# Fitting a minibinder to 5-formyltetrahydrofolate cyclo-ligase

An arginine at the head of a run of three glycines marks this site on the Streptomyces enzyme 5-formyltetrahydrofolate cyclo-ligase. Around it lie methionines, leucines and an arginine-rich helix. All structures and binding outcomes here are computed predictions, with no assay behind them.

Target sequence: MSHLRPEEDSAKRSLRRGILTVRARLTADDARETEASLAARALELPELARARTVAAYVSMGSEPGTRALLDALHARGVRVLLPVLLADNDLDWGTYDGPDSLAPVRLGGRMTLLEPAGTRLGPEAVLGADAVLLPGLAVDGRGMRLGRGGGSYDRVLARLERAGADPALVVLLHDSEVVGHVPEEPHDRPVHAAVTPSGVHRFR

Starting binder, 72 residues: MSKEYKEAVEAYEELDENFDKVKEMPFEEAMEILNGVIEKIDKVEEDDFLLFLYLDQVVVYTREIIEKAKKQ

Predicted complex (target, then binder):
Amino acid sequence: MSHLRPEEDSAKRSLRRGILTVRARLTADDARETEASLAARALELPELARARTVAAYVSMGSEPGTRALLDALHARGVRVLLPVLLADNDLDWGTYDGPDSLAPVRLGGRMTLLEPAGTRLGPEAVLGADAVLLPGLAVDGRGMRLGRGGGSYDRVLARLERAGADPALVVLLHDSEVVGHVPEEPHDRPVHAAVTPSGVHRFR
Amino acid sequence: MSKEYKEAVEAYEELDENFDKVKEMPFEEAMEILNGVIEKIDKVEEDDFLLFLYLDQVVVYTREIIEKAKKQ
Repeated sequence: MSHLRPEEDSAKRSLRRGILTVRARLTADDARETEASLAARALELPELARARTVAAYVSMGSEPGTRALLDALHARGVRVLLPVLLADNDLDWGTYDGPDSLAPVRLGGRMTLLEPAGTRLGPEAVLGADAVLLPGLAVDGRGMRLGRGGGSYDRVLARLERAGADPALVVLLHDSEVVGHVPEEPHDRPVHAAVTPSGVHRFR
Repeated sequence: MSKEYKEAVEAYEELDENFDKVKEMPFEEAMEILNGVIEKIDKVEEDDFLLFLYLDQVVVYTREIIEKAKKQ
């Protein structure tokens, strides 16, 4: 674990940079249409369509938009958990109770994210999820996900593993982000599927 | 924290504070500023979550500049 090789670190950094460069060239298309397509494709997965509790997230920055998906899950009566970022990059959780239940929180600089405004449920609340939606930058054919860095979702996945929980793991990405190879690390966990605006990609 | 890290943070914060003015610049000048910030972030060897978020925000700003240019 502590013996990360420089080539593997450089490869992940290079891949992240390349992904963001491509995202910069995704020109103004109908962001609402792309967001709606992502929601429709995600609900084609039985693991999401049949879920009673889903741990999800509110998209930010260059990520494909998740707001339509959150609203669709909520309207179907799914209990939607949303992350609350803690100082050590671990995640606490709260429920999504509609768009008025979100509050802006400042990250570094002038960057903000939206978090649930209600009661914090504790980091262990994710153990009750039937499915976990993950942000990311890329996925390969083995289901290996390239995250954003910082380790928040790595902590979530480790918590699930320690508890013996086995929710469906689904990463949400842009169409171009299903790639040939993601550099892996010793404790990386494959996801079950990736959803992009144009389709669903199952890995196991 | 490295010299490159501090320079990247300073460059991003200057851009972020002044983006409304950058957005009103001619396209080529705005893109030079954005690319300059990207280059400074790219020099940093530390794999840092805050710098990733800054780079991601520069992507959002780049899209805004491109969209504005298309409307003209």

Each design is made from, and compared with, the best so far, called the reference.

## Design 1

What does p.Glu17Tyr do in the binder's first helix?

It is predicted to improve binding and becomes the reference. The glutamate only grazes target Arg110, and the tyrosine has no lasting partner. Elsewhere, binder Asp47 gains a hydrogen bond to the backbone of target Gly150, while binder Asp16 stops resting against Arg110. The benefit seems indirect.

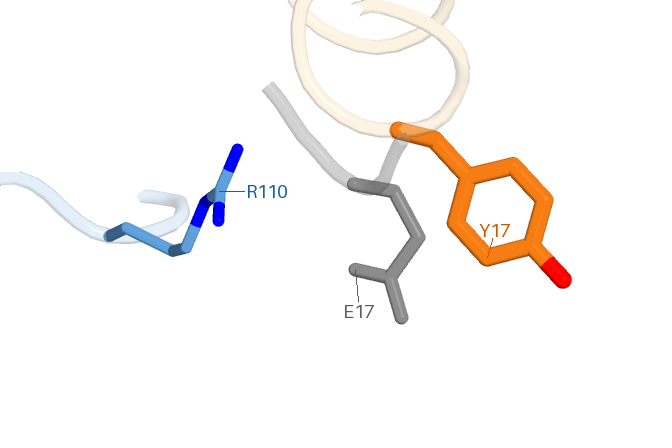
Substitution p.Glu17Tyr, with the old side chain gray, the new one orange and target Arg110 blue. In every panel, a dashed line is a polar contact in that particular model; the text follows the consensus of the predictions, so the two can differ.

## Design 2

How does p.Tyr12Phe + p.Asp48Leu fare?

It is far inferior by the score. In the reference, Tyr12 in the binder's first helix brushes target Met111, and binder loop residue Asp48 brushes target Gly149 and Gly150. With the hydroxyl and the charge removed, the binder cannot be placed reliably. Such light contacts do not explain why, and neither substitution can be singled out.

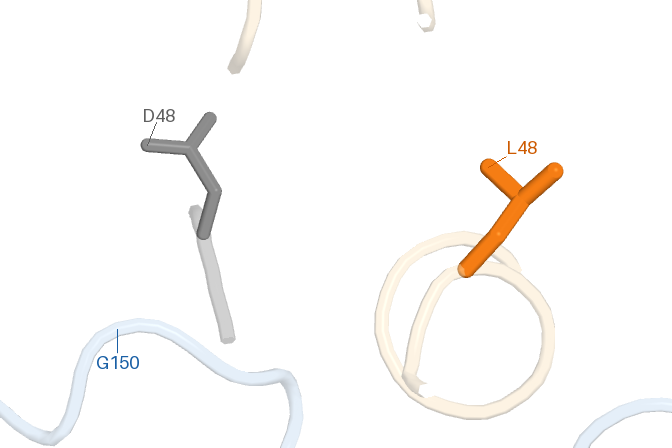
Substitution p.Asp48Leu near target Gly150, overlaid on the reference pose.

## Design 3

What follows from p.Arg63His in the binder's third helix?

Predicted binding is about the same, and the reference stays. The arginine hydrogen-bonds to the backbones of target Arg23 and Leu26, whereas histidine keeps only the Arg23 bond. The binder shifts, and its Asp20 replaces its Asp16 in a salt bridge to target Arg110. Such rearrangements may offset the loss.

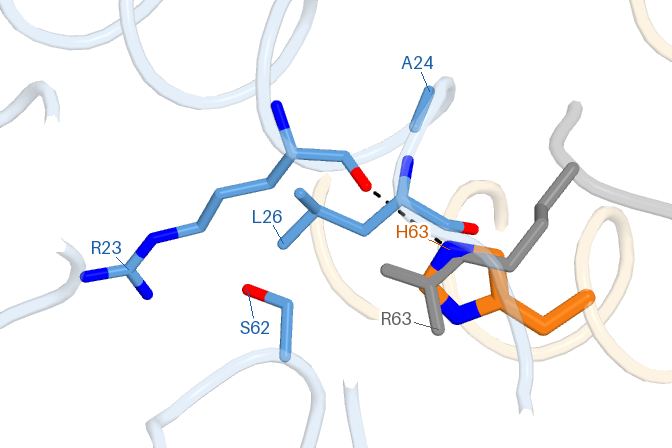
Substitution p.Arg63His with target Arg23, Ala24, Leu26 and Ser62.

## Design 4

Does p.Ile66Val, late in the third helix, matter?

The design is less likely to bind, by the model. Valine, one carbon smaller, gives up a faint contact with target Ala24. Hydrogen bonds from binder Asp47 to target Gly150 and from binder Arg63 to target Leu26 also disappear, which may outweigh a new salt bridge to target Arg110.

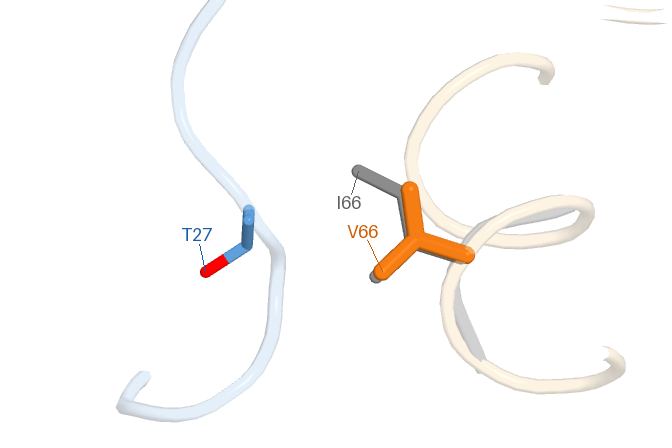
Substitution p.Ile66Val near target Thr27, with the old binder overlaid on the new pose.

## Design 5

What comes of p.Glu24Lys + p.Val44Ala, in the first and second helices?

The pair is superior by the score, and both enter the reference. Binder position 24 has no steady contact before or after, and alanine loses the valine's slight touch on target Arg13. Binder Asp47 gains a backbone-to-backbone hydrogen bond with target Gly150. The loop may sit better, but neither substitution can claim the credit alone.

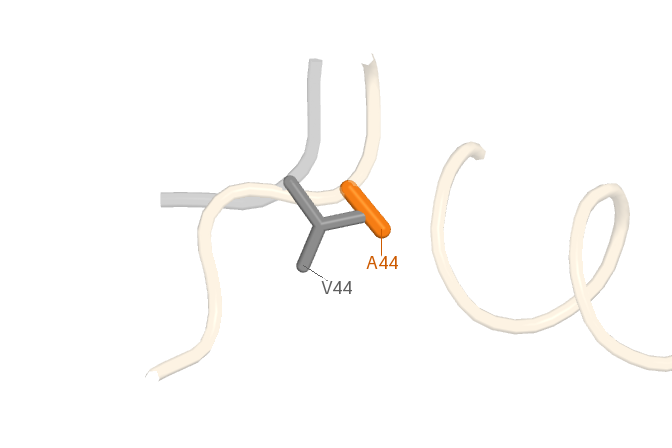
Substitution p.Val44Ala, with no target residue near enough to draw.

## Design 6

How does the third helix take p.Leu53Met + p.Thr62Ser?

The pair is predicted to impair binding greatly. Methionine meets the same target residues as leucine: Met60, Leu107 and Met111. Serine, lacking threonine's methyl group, hardly reaches target Ala24, and binder Glu67 loses a hydrogen bond to the backbone of target Ala28. Either methionine's flexibility or serine's thinner packing could be responsible.

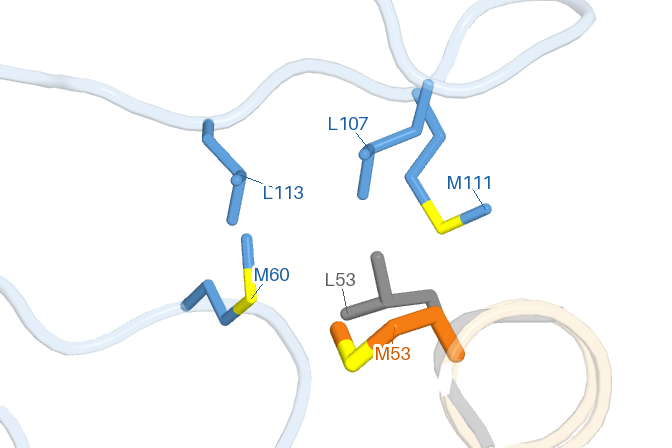
Substitution p.Leu53Met among target Met60, Leu107, Met111 and Leu113.

## Design 7

What happens with p.Phe49Val + p.Arg63Leu, both in the third helix?

By the model, this design is far less likely to bind. In the reference, binder Phe49 lies against target Met60, Leu85 and Arg148, while binder Arg63 bonds to the target backbone. Valine has less reach, leucine's side chain cannot hydrogen-bond, and no dependable pose emerges. The two effects cannot be separated.

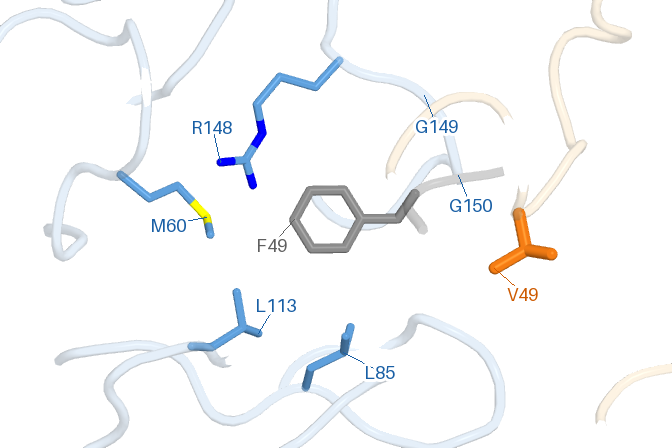
Substitution p.Phe49Val overlaid on the reference pose, near target Met60, Leu85 and Arg148.

## Design 8

Where does p.Phe49Met + p.Ile66Lys leave the binder?

It is far inferior by the score, with no convincing placement. Methionine is hydrophobic but lacks the flat ring that meets target Met60 and Arg148. Lysine brings positive charge to where isoleucine skims target Ala24 and Arg25. Poorer shape, repulsion or both may be at work.

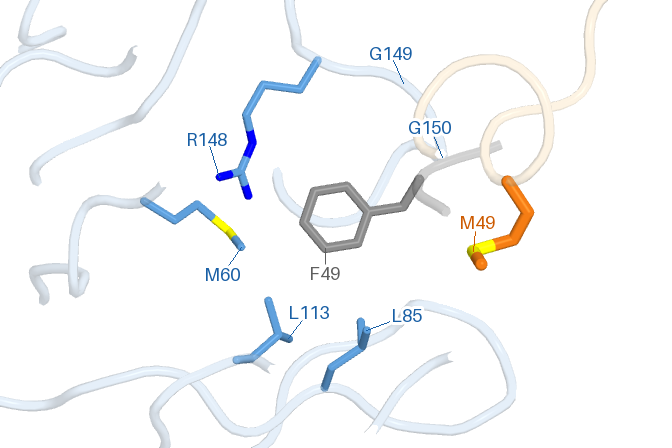
Substitution p.Phe49Met overlaid on the reference pose, beside target Met60, Leu85 and Arg148.

## Design 9

What is the effect of p.Val59Phe, midway along the third helix?

It is predicted to impair binding severely. The valine nestles against Leu20, Arg23 and Ala24 of the target, and with phenylalanine the pose becomes uncertain. The two helices probably lie too close to admit a ring.

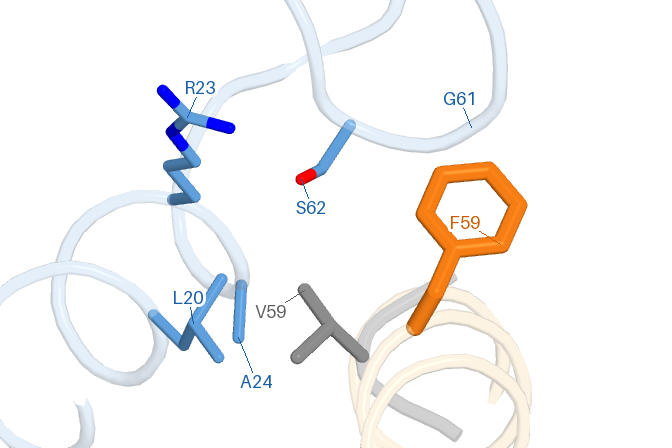
Substitution p.Val59Phe overlaid on the reference pose, with target Leu20, Arg23 and Ala24.

## Design 10

How does p.Leu53Trp compare with the reference?

It is inferior by the score. Tryptophan keeps leucine's target partners, Met60, Leu107 and Met111, and adds target Glu63 and Arg148. However, binder Phe49 trades Arg148 for Leu107, and binder Asp16 loses its backbone hydrogen bond to target Arg110. The larger ring seems to gain contacts at a neighbor's expense.

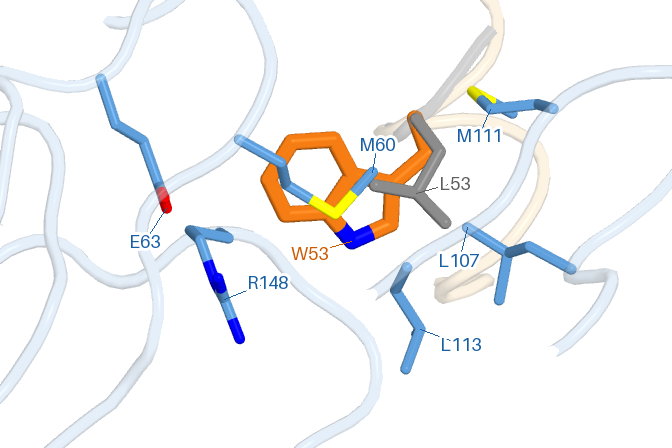
Substitution p.Leu53Trp among target Met60, Glu63, Leu107, Met111 and Arg148.

## Design 11

What does the adjacent substitution p.Phe52Gln do?

The model finds this design much less likely to bind. Phenylalanine presses against target Leu137 and Arg148, whereas glutamine keeps Arg148 but exchanges Leu137 for Gly149. Binder Phe49 also leaves Arg148, and binder Asp47 loses its backbone-to-backbone bond with target Gly150. A polar amide is probably a poor partner for the leucine.

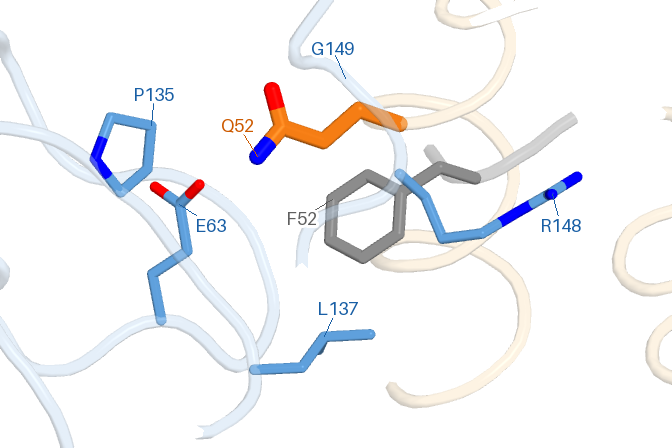
Substitution p.Phe52Gln with target Pro135, Leu137, Arg148 and Gly149.

## Design 12

Does p.Ile38Ala, in the second helix, make a difference?

The design is about level by the score and is not carried forward. Isoleucine leans on target Arg17, while alanine makes no lasting contact, suggesting that this packing contributes little.

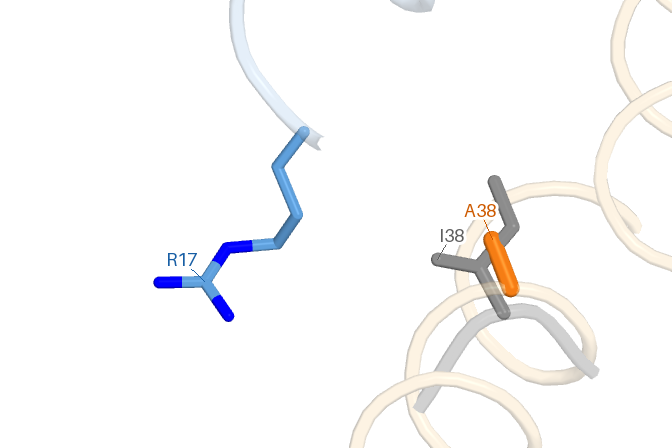
Substitution p.Ile38Ala beside target Arg17.

## Design 13

What results from the charge reversal p.Arg63Glu?

It is predicted to improve binding and joins the reference. Arginine's hydrogen bonds to the backbones of target Arg23 and Leu26 give way to glutamate's packing against target Thr21, Ala24 and Arg25, with a salt bridge to Arg25. An acid plausibly suits this basic helix, offering a charge pairing that neither arginine nor histidine can. Elsewhere, binder Leu50 gains target Gly108 and Met111, and binder Phe52 gains target Leu20, though binder Phe49 leaves target Leu85.

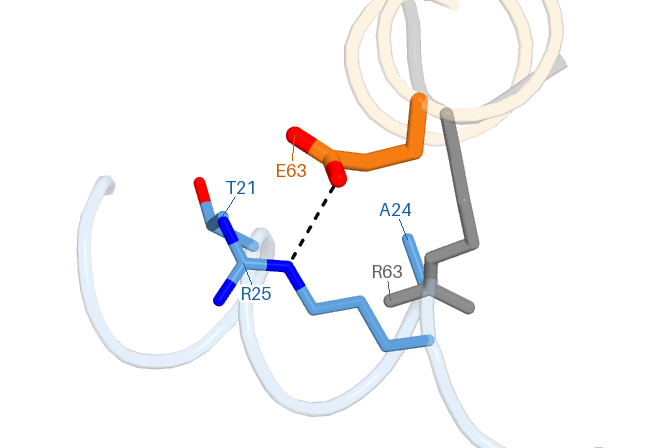
Substitution p.Arg63Glu near target Thr21, Ala24 and Arg25, with the old binder overlaid on the new pose.

## Design 14

How does p.Phe49Asp fare at the start of the third helix?

It is far inferior by the score. The ring now lies against target Met60, Leu107 and Arg148, and aspartate yields no reliable pose. This single substitution isolates position 49: despite the nearby arginine, hydrophobic coverage appears to matter more than opposite charge.

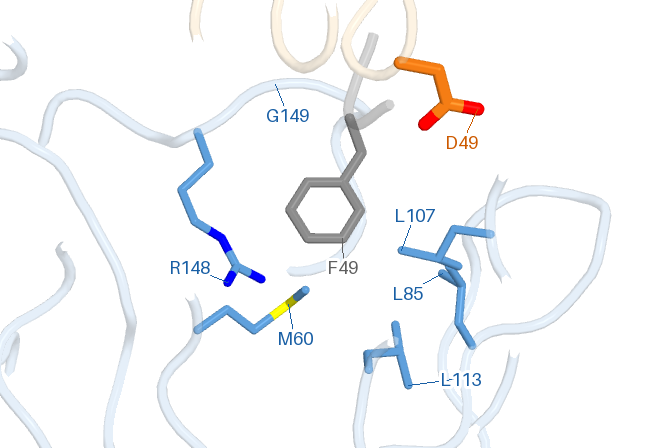
Substitution p.Phe49Asp overlaid on the reference pose, near target Met60, Leu107 and Arg148.

## Design 15

What does p.Asp48Tyr do in the binder's loop?

It makes binding less likely, by the model. Both side chains merely skim target Gly149 and Gly150, but binder Asp47 loses a hydrogen bond to the Gly150 backbone. Asp48 may help shape the loop for its neighbor, which would also fit design 2.

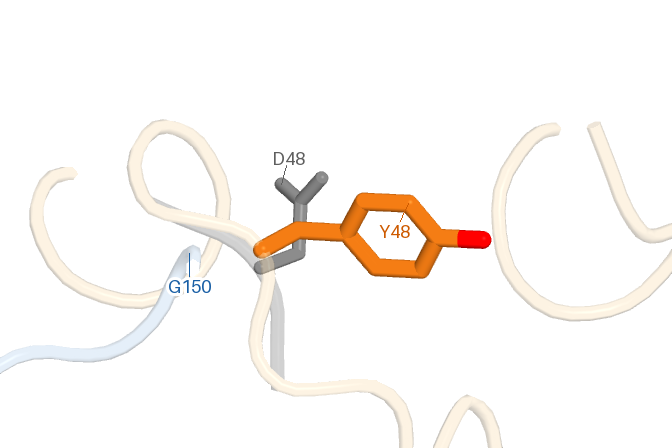
Substitution p.Asp48Tyr beside target Gly150.

## Design 16

What follows from p.Phe49Glu + p.Phe52Asp?

The pair is predicted to impair binding greatly. Between them, the rings cover target Leu20, Met60, Leu107, Leu137 and Arg148, and with acids in their place no trustworthy pose appears. Burying charge among hydrophobic residues is probably costly, though each substitution's share is unknown.

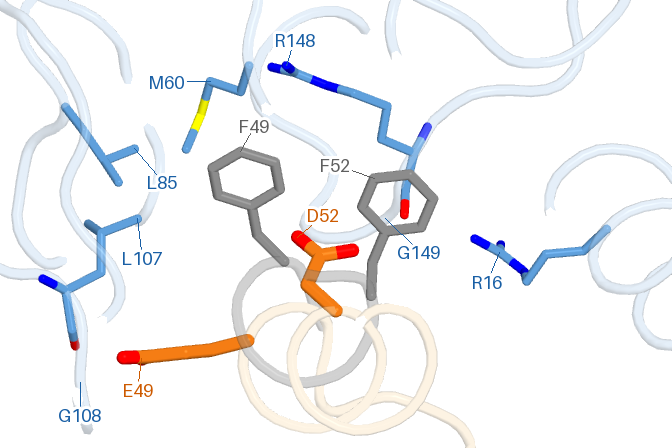
Substitutions p.Phe49Glu + p.Phe52Asp overlaid on the reference pose, near target Arg16, Met60, Leu107 and Arg148.

## What the target wants

The best overall is design 13, carrying p.Glu17Tyr + p.Glu24Lys + p.Val44Ala + p.Arg63Glu. It is far superior to the start by the score, and its interface is confidently predicted.

Final sequence: MSKEYKEAVEAYEELDYNFDKVKKMPFEEAMEILNGVIEKIDKAEEDDFLLFLYLDQVVVYTEEIIEKAKKQ

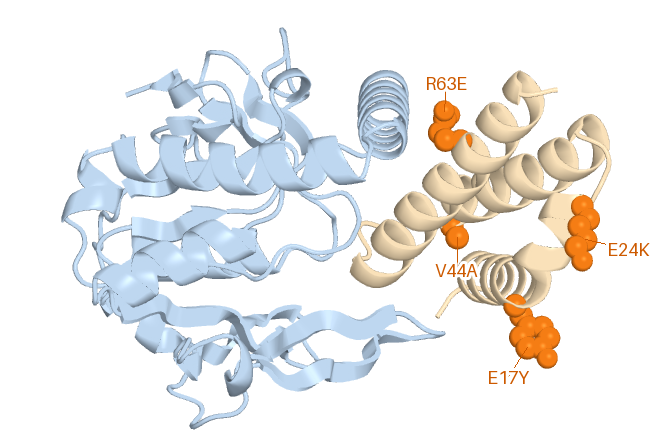
The final complex, with the target pale blue, the binder pale orange and side chains that differ from the start as orange spheres.

The predictions favor an interface carried by the binder's third helix. They prefer aromatic rings at 49 and 52 around target Arg148, leucine at 53 against target Met60 and Met111, compact valine at 59 against target Leu20, and glutamate at 63 facing target Arg25. In the preceding loop, they favor Asp47 bonded to target Gly150, with Asp48 kept beside it. Binder Asp16 and Asp42 add salt bridges to target Arg110 and Arg17, respectively.

They disfavor polar replacements at binder positions 49 and 52, and bulky rings at 48, 53 and 59. Although the site is rich in arginine, acids appear to suit its edges, while its center calls for closely fitted hydrophobic side chains.